# Fitting a nanobody to an actinomycete immunity protein

How does a binder grip a surface where greasy side chains lie among acidic ones? Burying nonpolar surface is favorable, but charges and backbone groups that lose their water need new partners. This is the problem posed by a loop-rich site on immunity protein 8 of a polymorphic toxin system from Actinomycetes.

Target sequence: MINGGRAALKSLDLDPDPSTLPGDPSEFALIARMIVGPPDSPGEESFDVTVCSPEWLAKTCREVGGIYNARHHVVVRVEDFDVRKLRAWLAARVNEVEADTWSEIGERLGRVGYWEFEDYRT

Starting nanobody: DVQLQASGGGSVQAGGSLRLSCVASQNINSFFFMGWYRQVPGSQRERVALISKDGASYAGSVEGRFTISRDNAKNSIYLQMNNLKPEDSAVYYCRAVDDGSYWGQGTQVTVSS

In silico complex, binder last:
């Protein structure tokens, strides 16, 4: 119904809070929950991305038997972890998405992060 | 707005020890983690050791020789460096990370043979 346009990142929440991460700080993984919608209206959709270190990814891959599907993962070196930079990077990825309908925008964003309605598009 | 003050560098002969200190301007429990990095001129900074409330990790080249620790009451982390080698010579930087990433000024460590 709504004309297409460009998606905008409206908020970013990290889960768990990075201050409560257990164990080895070089082996982190967080869910980045993105709220995305049209820049000038109240519509919004939720997309999840796993943000993880290379060390975490390597460990996880070993633990599941050597082959791990890292769909919807963003890998960040510990040296470069900075939530402000991460937010800006994700916002840029979201802003690259443009389509004729909001439904099509949601499908394209599903290539970046897990869309909560991915299983309901029928 | 976060300030980190590193100190404890100096010159030492190979096999010697040094202890680095880094004092933060705020409660270190507010950081996700802190750590020490080092840099030789012309190279990228390399990770030496990281510490959080729940654990620590070390670069392979320093494991068993270096120990990172924290003292919450003093808003400080430390790096105890034992059995120092000439290749450990570098500027050592303290880092703290929360929503942002903050670096101290660095302290020179020089290990002579």
């Amino acid at each position: 119904m709504i004309n297409g346009g460009r998606a905008a990142l409206k908020s970013l929440d990290l889960d768990p809070d990075p201050s409560t991460l257990p164990g080895d700080p070089s082996e982190f993984a967080l869910i980045a929950r993105m709220i995305v919608g049209p820049p000038d209206s109240p519509g919004e959709e939720s997309f999840d991305v796993t943000v993880c270190s290379p060390e975490w990814l390597a460990k996880t891959c070993r633990e599941v038997g050597g082959i791990y599907n890292a769909r919807h993962h963003v890998v960040v070196r510990v040296e470069d972890f900075d939530v402000r930079k991460l937010r800006a990077w994700l916002a840029a990825r979201v802003n690259e998405v443009e389509a004729d309908t909001w439904s099509e925008i949601g499908e394209r964003l599903g290539r970046v992060g897990y869309w909560e309605f991915e299983d309901y598009r029928t | 707005d976060v300030q980190l003050q590193a100190s404890g560098g100096g010159s030492v002969q190979a096999g010697g020890s040094l202890r680095l200190s880094c004092v933060a301007s705020q409660n270190i429990n507010s950081f996700f983690f802190m750590g020490w990095y080092r840099q030789v001129p012309g190279s990228q900074r390399e990770r030496v050791a990281l510490i959080s409330k729940d654990g620590a990790s070390y670069a392979g080249s320093v494991e068993g020789r270096f120990t990172i620790s924290r003292d919450n009451a003093k808003n400080s982390i430390y790096l105890q460096m034992n059995n120092l080698k000439p290749e450990d010579s570098a500027v050592y930087y303290c880092r703290a990370v929360d929503d942002g990433s903050y670096w101290g000024q660095g302290t020179q460590v020089t290990v002579s043979s």

All structures and binding effects here are computed predictions rather than measurements. Numbering is sequential along each chain, not an antibody scheme. Each trial edits the reference, the best design so far, and is compared with it. Edits always belong to the binder.

## Trial 1: F33W

Phe33, in CDR1, rests against the target's Pro25 and Val78. With tryptophan there, the design ranks worse and the edit is dropped. No reliable pose emerges, so contacts cannot explain the loss.

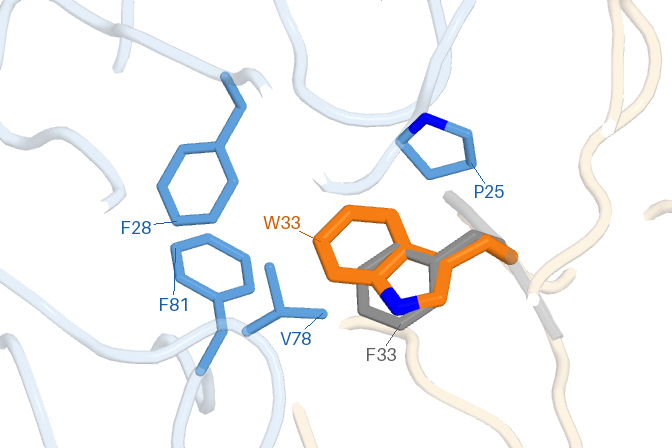
F33W near target Pro25, Phe28, Val78 and Phe81, with the old side chain gray, the new one orange and the target blue. The close-ups each come from a single predicted structure, whose polar contacts are dashed; the description keeps to bonds found in a majority of the models.

## Trial 2: S57G

Ser57, in CDR2, hydrogen-bonds to the target's Asp24. The modelled interaction gets stronger with glycine, and this becomes the reference. Gly57 only grazes target Asp24 and Pro25, and binder Asp54 loosens from target Pro22, but framework Arg47 gains packing on target Ser26 and Val78. Removing the side chain may allow a better seating, worth more than the hydrogen bond.

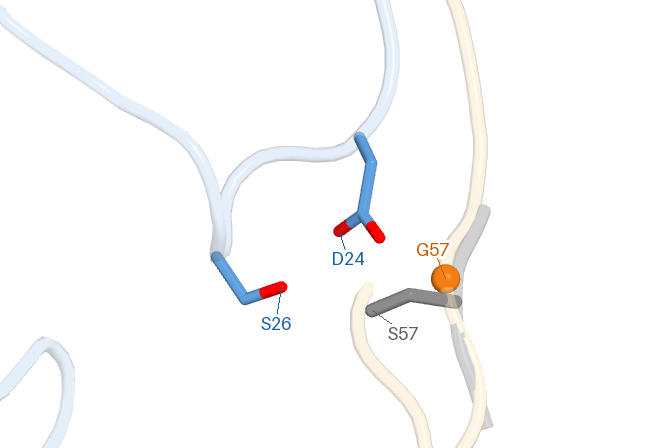
S57G beside target Asp24 and Ser26.

## Trial 3: F32P

CDR1's Phe32 lies against the target's Pro18, Ser19, Phe81 and Val83. Proline ranks far worse and is discarded. It still touches Pro18 and Ser19 but not Phe81 or Val83, and binder Ser101 loses target Asp82. New CDR2 hydrogen bonds to target Gly23 apparently cannot replace a ring that spans both nonpolar stretches.

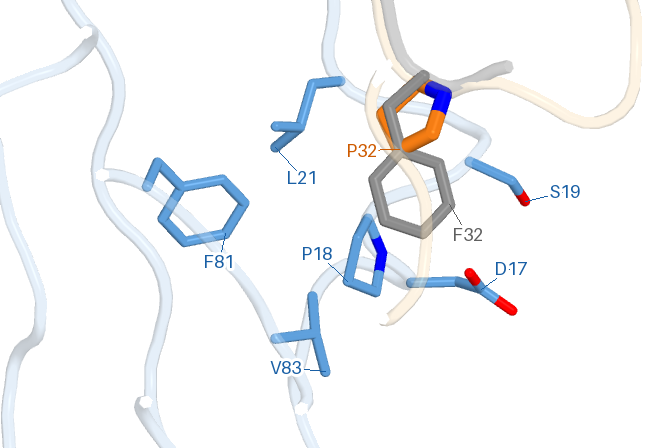
F32P among target Pro18, Ser19, Phe81 and Val83.

## Trial 4: G57R and V97F

Gly57 skims the target's Asp24 and Pro25, and Val97, in CDR3, skims its Phe81. The variant is far less likely to bind, by the model, and the reference stands. It has no dependable pose. Either larger side chain could crowd the interface.

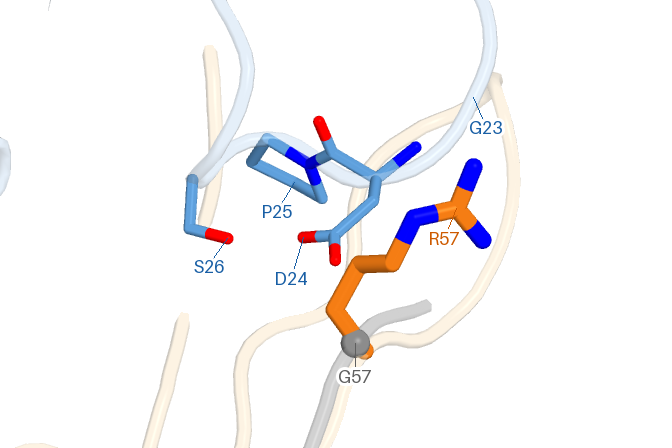
G57R near target Asp24 and Pro25, with the variant laid onto the earlier pose.

## Trial 5: L50I and G57A

In CDR2, Leu50 contacts target Pro25, Ser26 and Val78, while Gly57 lies near Asp24 and Pro25. These modest changes rank far worse and are not kept. The model cannot place the binder with confidence. Isoleucine's earlier branch or alanine's methyl group might disturb a close fit.

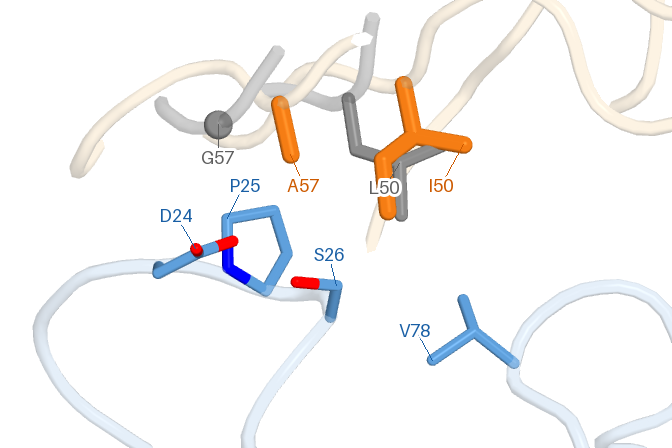
L50I and G57A by target Asp24, Pro25, Ser26 and Val78.

## Trial 6: D54S and D99Y

CDR2's Asp54 brushes the target from Ser19 to Gly23, and CDR3's Asp99 pairs backbone to backbone with target Val83 and Arg84. The result is superior by the score and becomes the reference. Ser54 settles against target Pro22, while Tyr99 keeps the backbone bonds and adds packing on Val83. Both edits remove negative charge near an acidic surface, which may help, though their contributions cannot be separated.

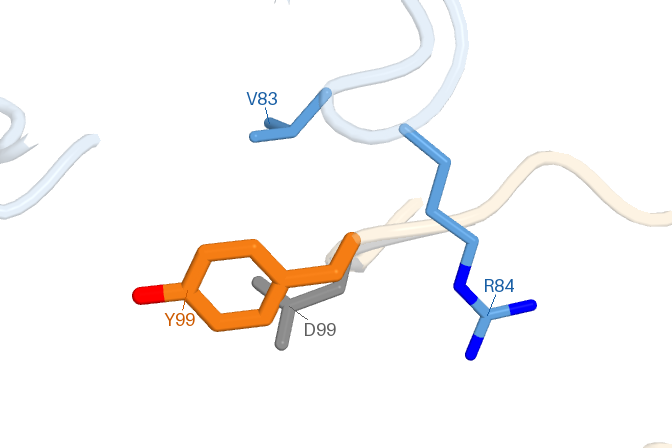
D99Y beside target Val83 and Arg84.

## Trial 7: F33W and V97T

Phe33 sits on target Pro25 and Val78, and Val97 makes only glancing contact with Phe81. The ranking is essentially unchanged, so the reference stays. Trp33 extends to target Phe28 and Phe81, and Thr97 also meets Phe81. Binder Phe32 trades target Ser19 for Leu14, and Ser54 bonds to the Ser19 backbone. Tryptophan can evidently fit in this background, yet the added contacts bring no clear gain.

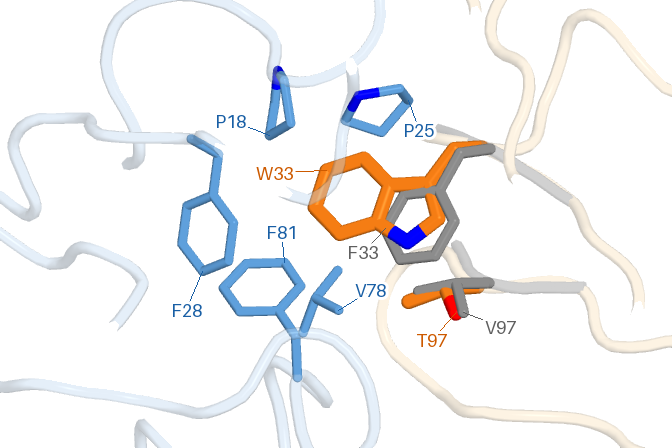
F33W and V97T near target Pro25, Phe28, Val78 and Phe81.

## Trial 8: F33W, V97T, D98G and S101G

The same pair is joined by edits at CDR3's Asp98, which grazes target Val83, and Ser101, which grazes Phe81 and Asp82. Now the modelled interaction gets stronger, and all four edits enter the reference.

Trp33 also reaches target Pro18. Thr97 hydrogen-bonds to the backbone of target Phe81, Gly98 to that of Val83, and Gly101 uses its own backbone to bond to Asp82, although binder Arg95 loses its bond to Val78. Comparison with trial 7 points to the glycine pair, which probably lets CDR3 lie closer to the target while shedding another negative charge.

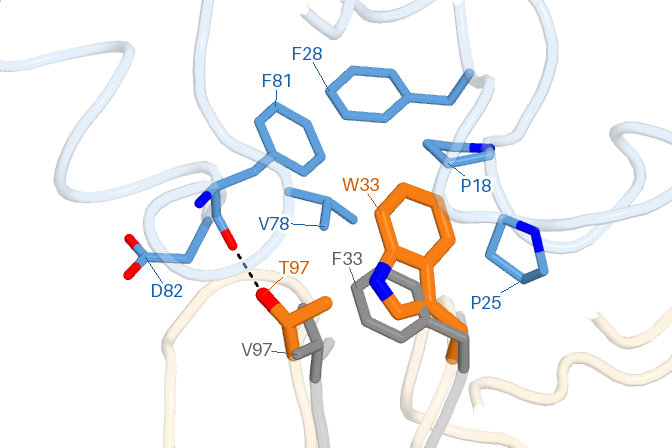
F33W and V97T among target Pro18, Pro25, Phe28, Phe81 and Asp82.

## Trial 9: L50G and Y99F

Leu50 covers target Pro25, Ser26 and Val78; Tyr99 bonds to the Val83 and Arg84 backbone and leans on Val83. The design ranks far worse, lacks a trustworthy pose and is set aside. Deleting leucine's side chain seems more disruptive than removing a hydroxyl, but neither edit is tested alone.

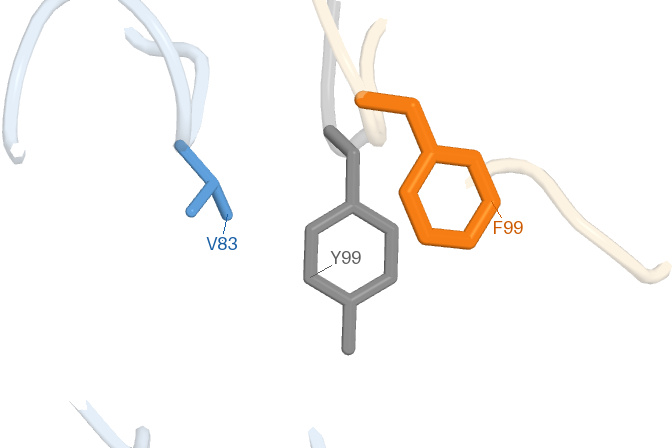
Y99F by target Val83, with the variant laid onto the earlier pose.

## Trial 10: W33F, S54D, G57S and Y99L

Three positions revert: Trp33, on the nonpolar patch around target Phe81; Ser54, touching Ser19 and Thr20; and Gly57, near Asp24. Tyr99, on target Val83, becomes leucine. The predicted interaction gets much weaker, so nothing is kept. Phe33 misses target Pro18, Asp54 lacks the Ser19 bond, and binder Phe32 leaves target Leu14. Leu99 preserves tyrosine's contacts and Ser57 regains Asp24, so the loss may reflect several small changes in seating.

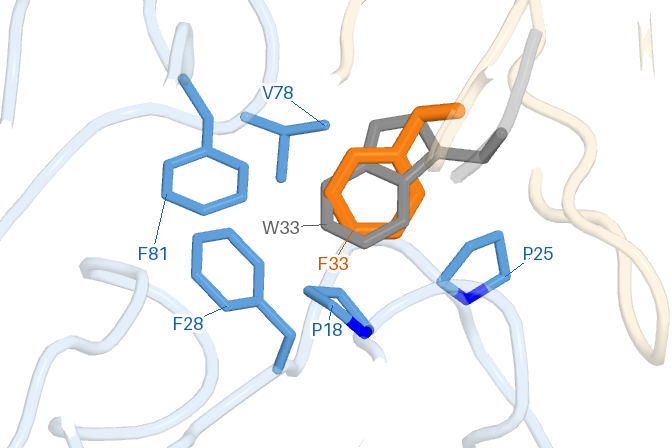
W33F among target Pro18, Pro25, Phe28, Val78 and Phe81.

## Trial 11: R95H, G98R, G100E and Y102F

In CDR3, Arg95 bonds to the backbone of target Glu79 and Phe81, and Gly98 to that of Val83. Gly100 brushes target Asp82 and Arg84, and Tyr102 brushes Arg84. The variant is far inferior by the score and is dropped, with no credible pose. Histidine may be too short to replace arginine, or the new side chains may displace the loop.

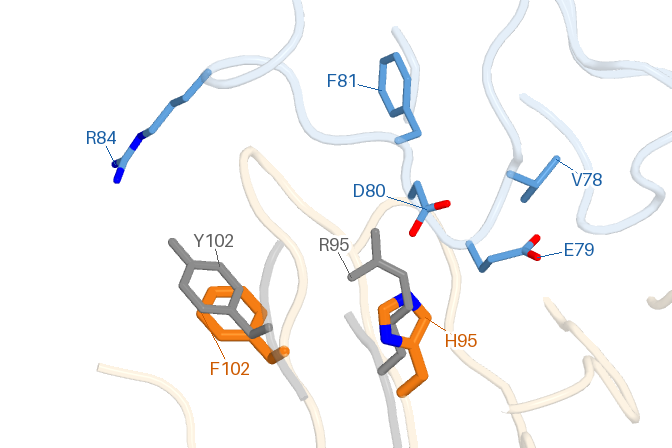
R95H and Y102F near target Val78, Glu79, Phe81 and Arg84.

## Trial 12: S54Y and Y102N

Ser54 bonds to the target's Ser19 backbone and touches Thr20, while Tyr102 hardly meets Arg84. Binding becomes far less likely, by the model, and the reference holds. Tyr54 moves onto target Leu21, and Asn102 finds no lasting partner. Binder Phe32 and Trp33 both lose target Pro18, and Phe32 also loses Val83, suggesting that the bulky tyrosine pries CDR1 away.

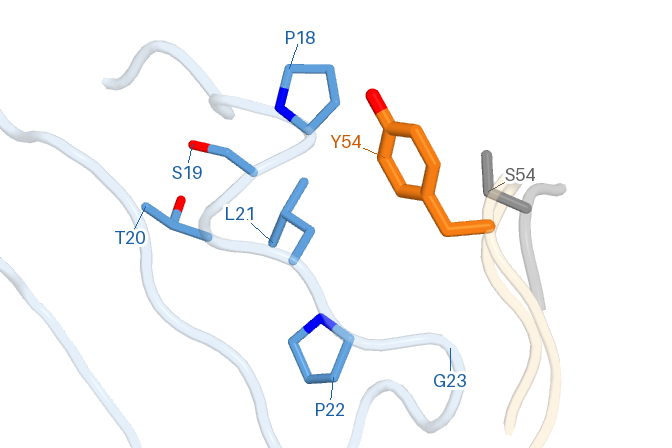
S54Y along target Pro18 to Gly23.

## Trial 13: W33I, S54K, G55Y and G98Y

Trp33 spans the target's Pro18, Pro25, Phe28, Val78 and Phe81. Ser54 holds target Ser19, Gly55 skims Gly23 and Pro25, and Gly98 pairs with Val83. This set ranks far worse and is discarded. The binder docks differently: Ile33 meets target Ala29 to Ile31, Lys54 and Tyr55 engage Asp13 and Asp15, and Tyr98 lands on Pro22. These contacts, including a salt bridge from Lys54, apparently cannot repay the lost fit.

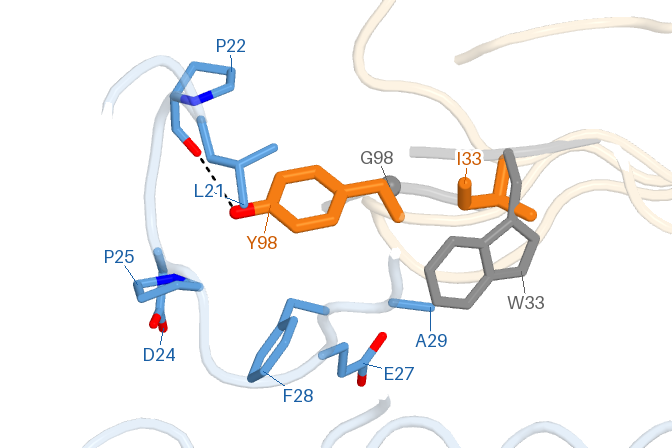
W33I and G98Y near target Pro22, Pro25, Phe28 and Ala29, with the old binder laid onto the new pose.

## Trial 14: F32L, S54K, G57A and Y99L

Phe32 contacts target Leu14, Pro18, Phe81 and Val83. Ser54 sits at target Ser19, Gly57 near Asp24, and Tyr99 on Val83. The modelled interaction gets far weaker, and the edits are dropped. Without a convincing pose, the cause remains open.

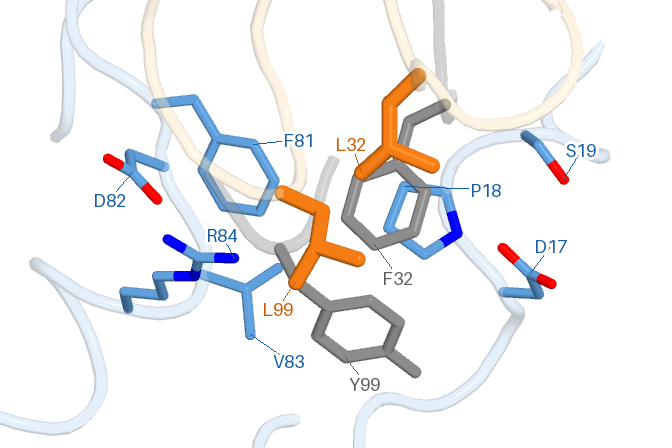
F32L and Y99L near target Pro18, Phe81, Val83 and Arg84.

## Trial 15: F32Y, G57P, Y99S and G101N

Phe32, Gly57 and Tyr99 start from those same contacts, and Gly101 bonds to target Asp82. Far inferior by the score, this variant leaves the reference in place. Its pose is uncertain. A hydroxyl in the nonpolar patch, lost packing or two stiffened loops could each contribute.

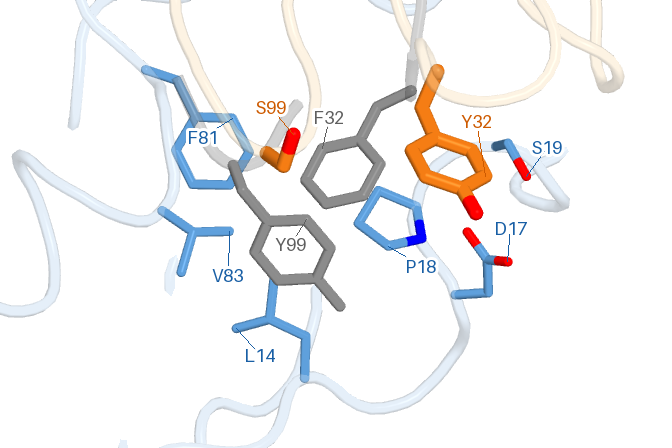
F32Y and Y99S near target Leu14, Pro18, Phe81 and Val83, with the variant laid onto the earlier pose.

## Trial 16: G57N

Gly57 lightly touches target Asp24 and Pro25. Asparagine alone ranks far worse and is not kept. It presses on Asp24, while binder Phe32, Trp33 and Arg47 lose target Leu14, Pro18 and Ser26, respectively. As trial 2 suggests, a side chain here seems to shift the wider interface.

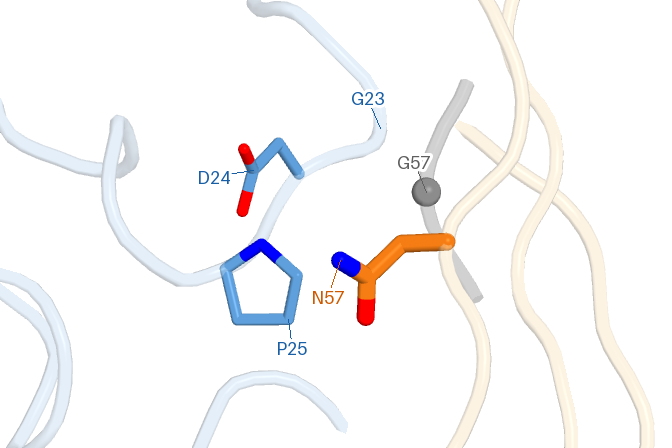
G57N beside target Gly23, Asp24 and Pro25.

## The resulting design

The best design comes from trial 8 and carries F33W, D54S, S57G, V97T, D98G, D99Y and S101G. It ranks far better than the start, with a confidently predicted interface.

Final sequence: DVQLQASGGGSVQAGGSLRLSCVASQNINSFFWMGWYRQVPGSQRERVALISKSGAGYAGSVEGRFTISRDNAKNSIYLQMNNLKPEDSAVYYCRATGYGGYWGQGTQVTVSS

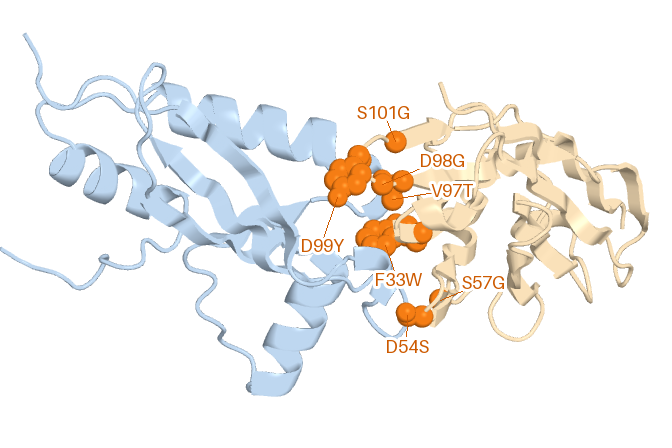
The final complex, with the target pale blue, the binder pale orange and side chains that differ from the start as orange spheres.

## What this target wants

The predictions favor aromatic rings at binder positions 32 and 33, covering the target's Leu14, Pro18, Pro25, Phe28, Val78, Phe81 and Val83. Phe32 is retained throughout, whereas Trp33 appears in a gain only alongside CDR3 edits. Leu50 extends this nonpolar contact, framework Tyr37 rests on target Glu79, and Arg47 forms a salt bridge with Glu55.

They also favor a CDR3 that hydrogen-bonds along target Glu79 to Arg84, largely to its backbone: long Arg95, small polar Thr97, glycines at 98 and 101, and Tyr99 against Val83. In CDR2, the preference is for small, neutral Ser54 and for glycine at 57.

The clearest things to avoid are proline at 32 and a side chain at 57. Bulk or charge at 54 and 98, and replacement of Leu50 or Arg95, also look unfavorable, though that evidence comes from combined edits.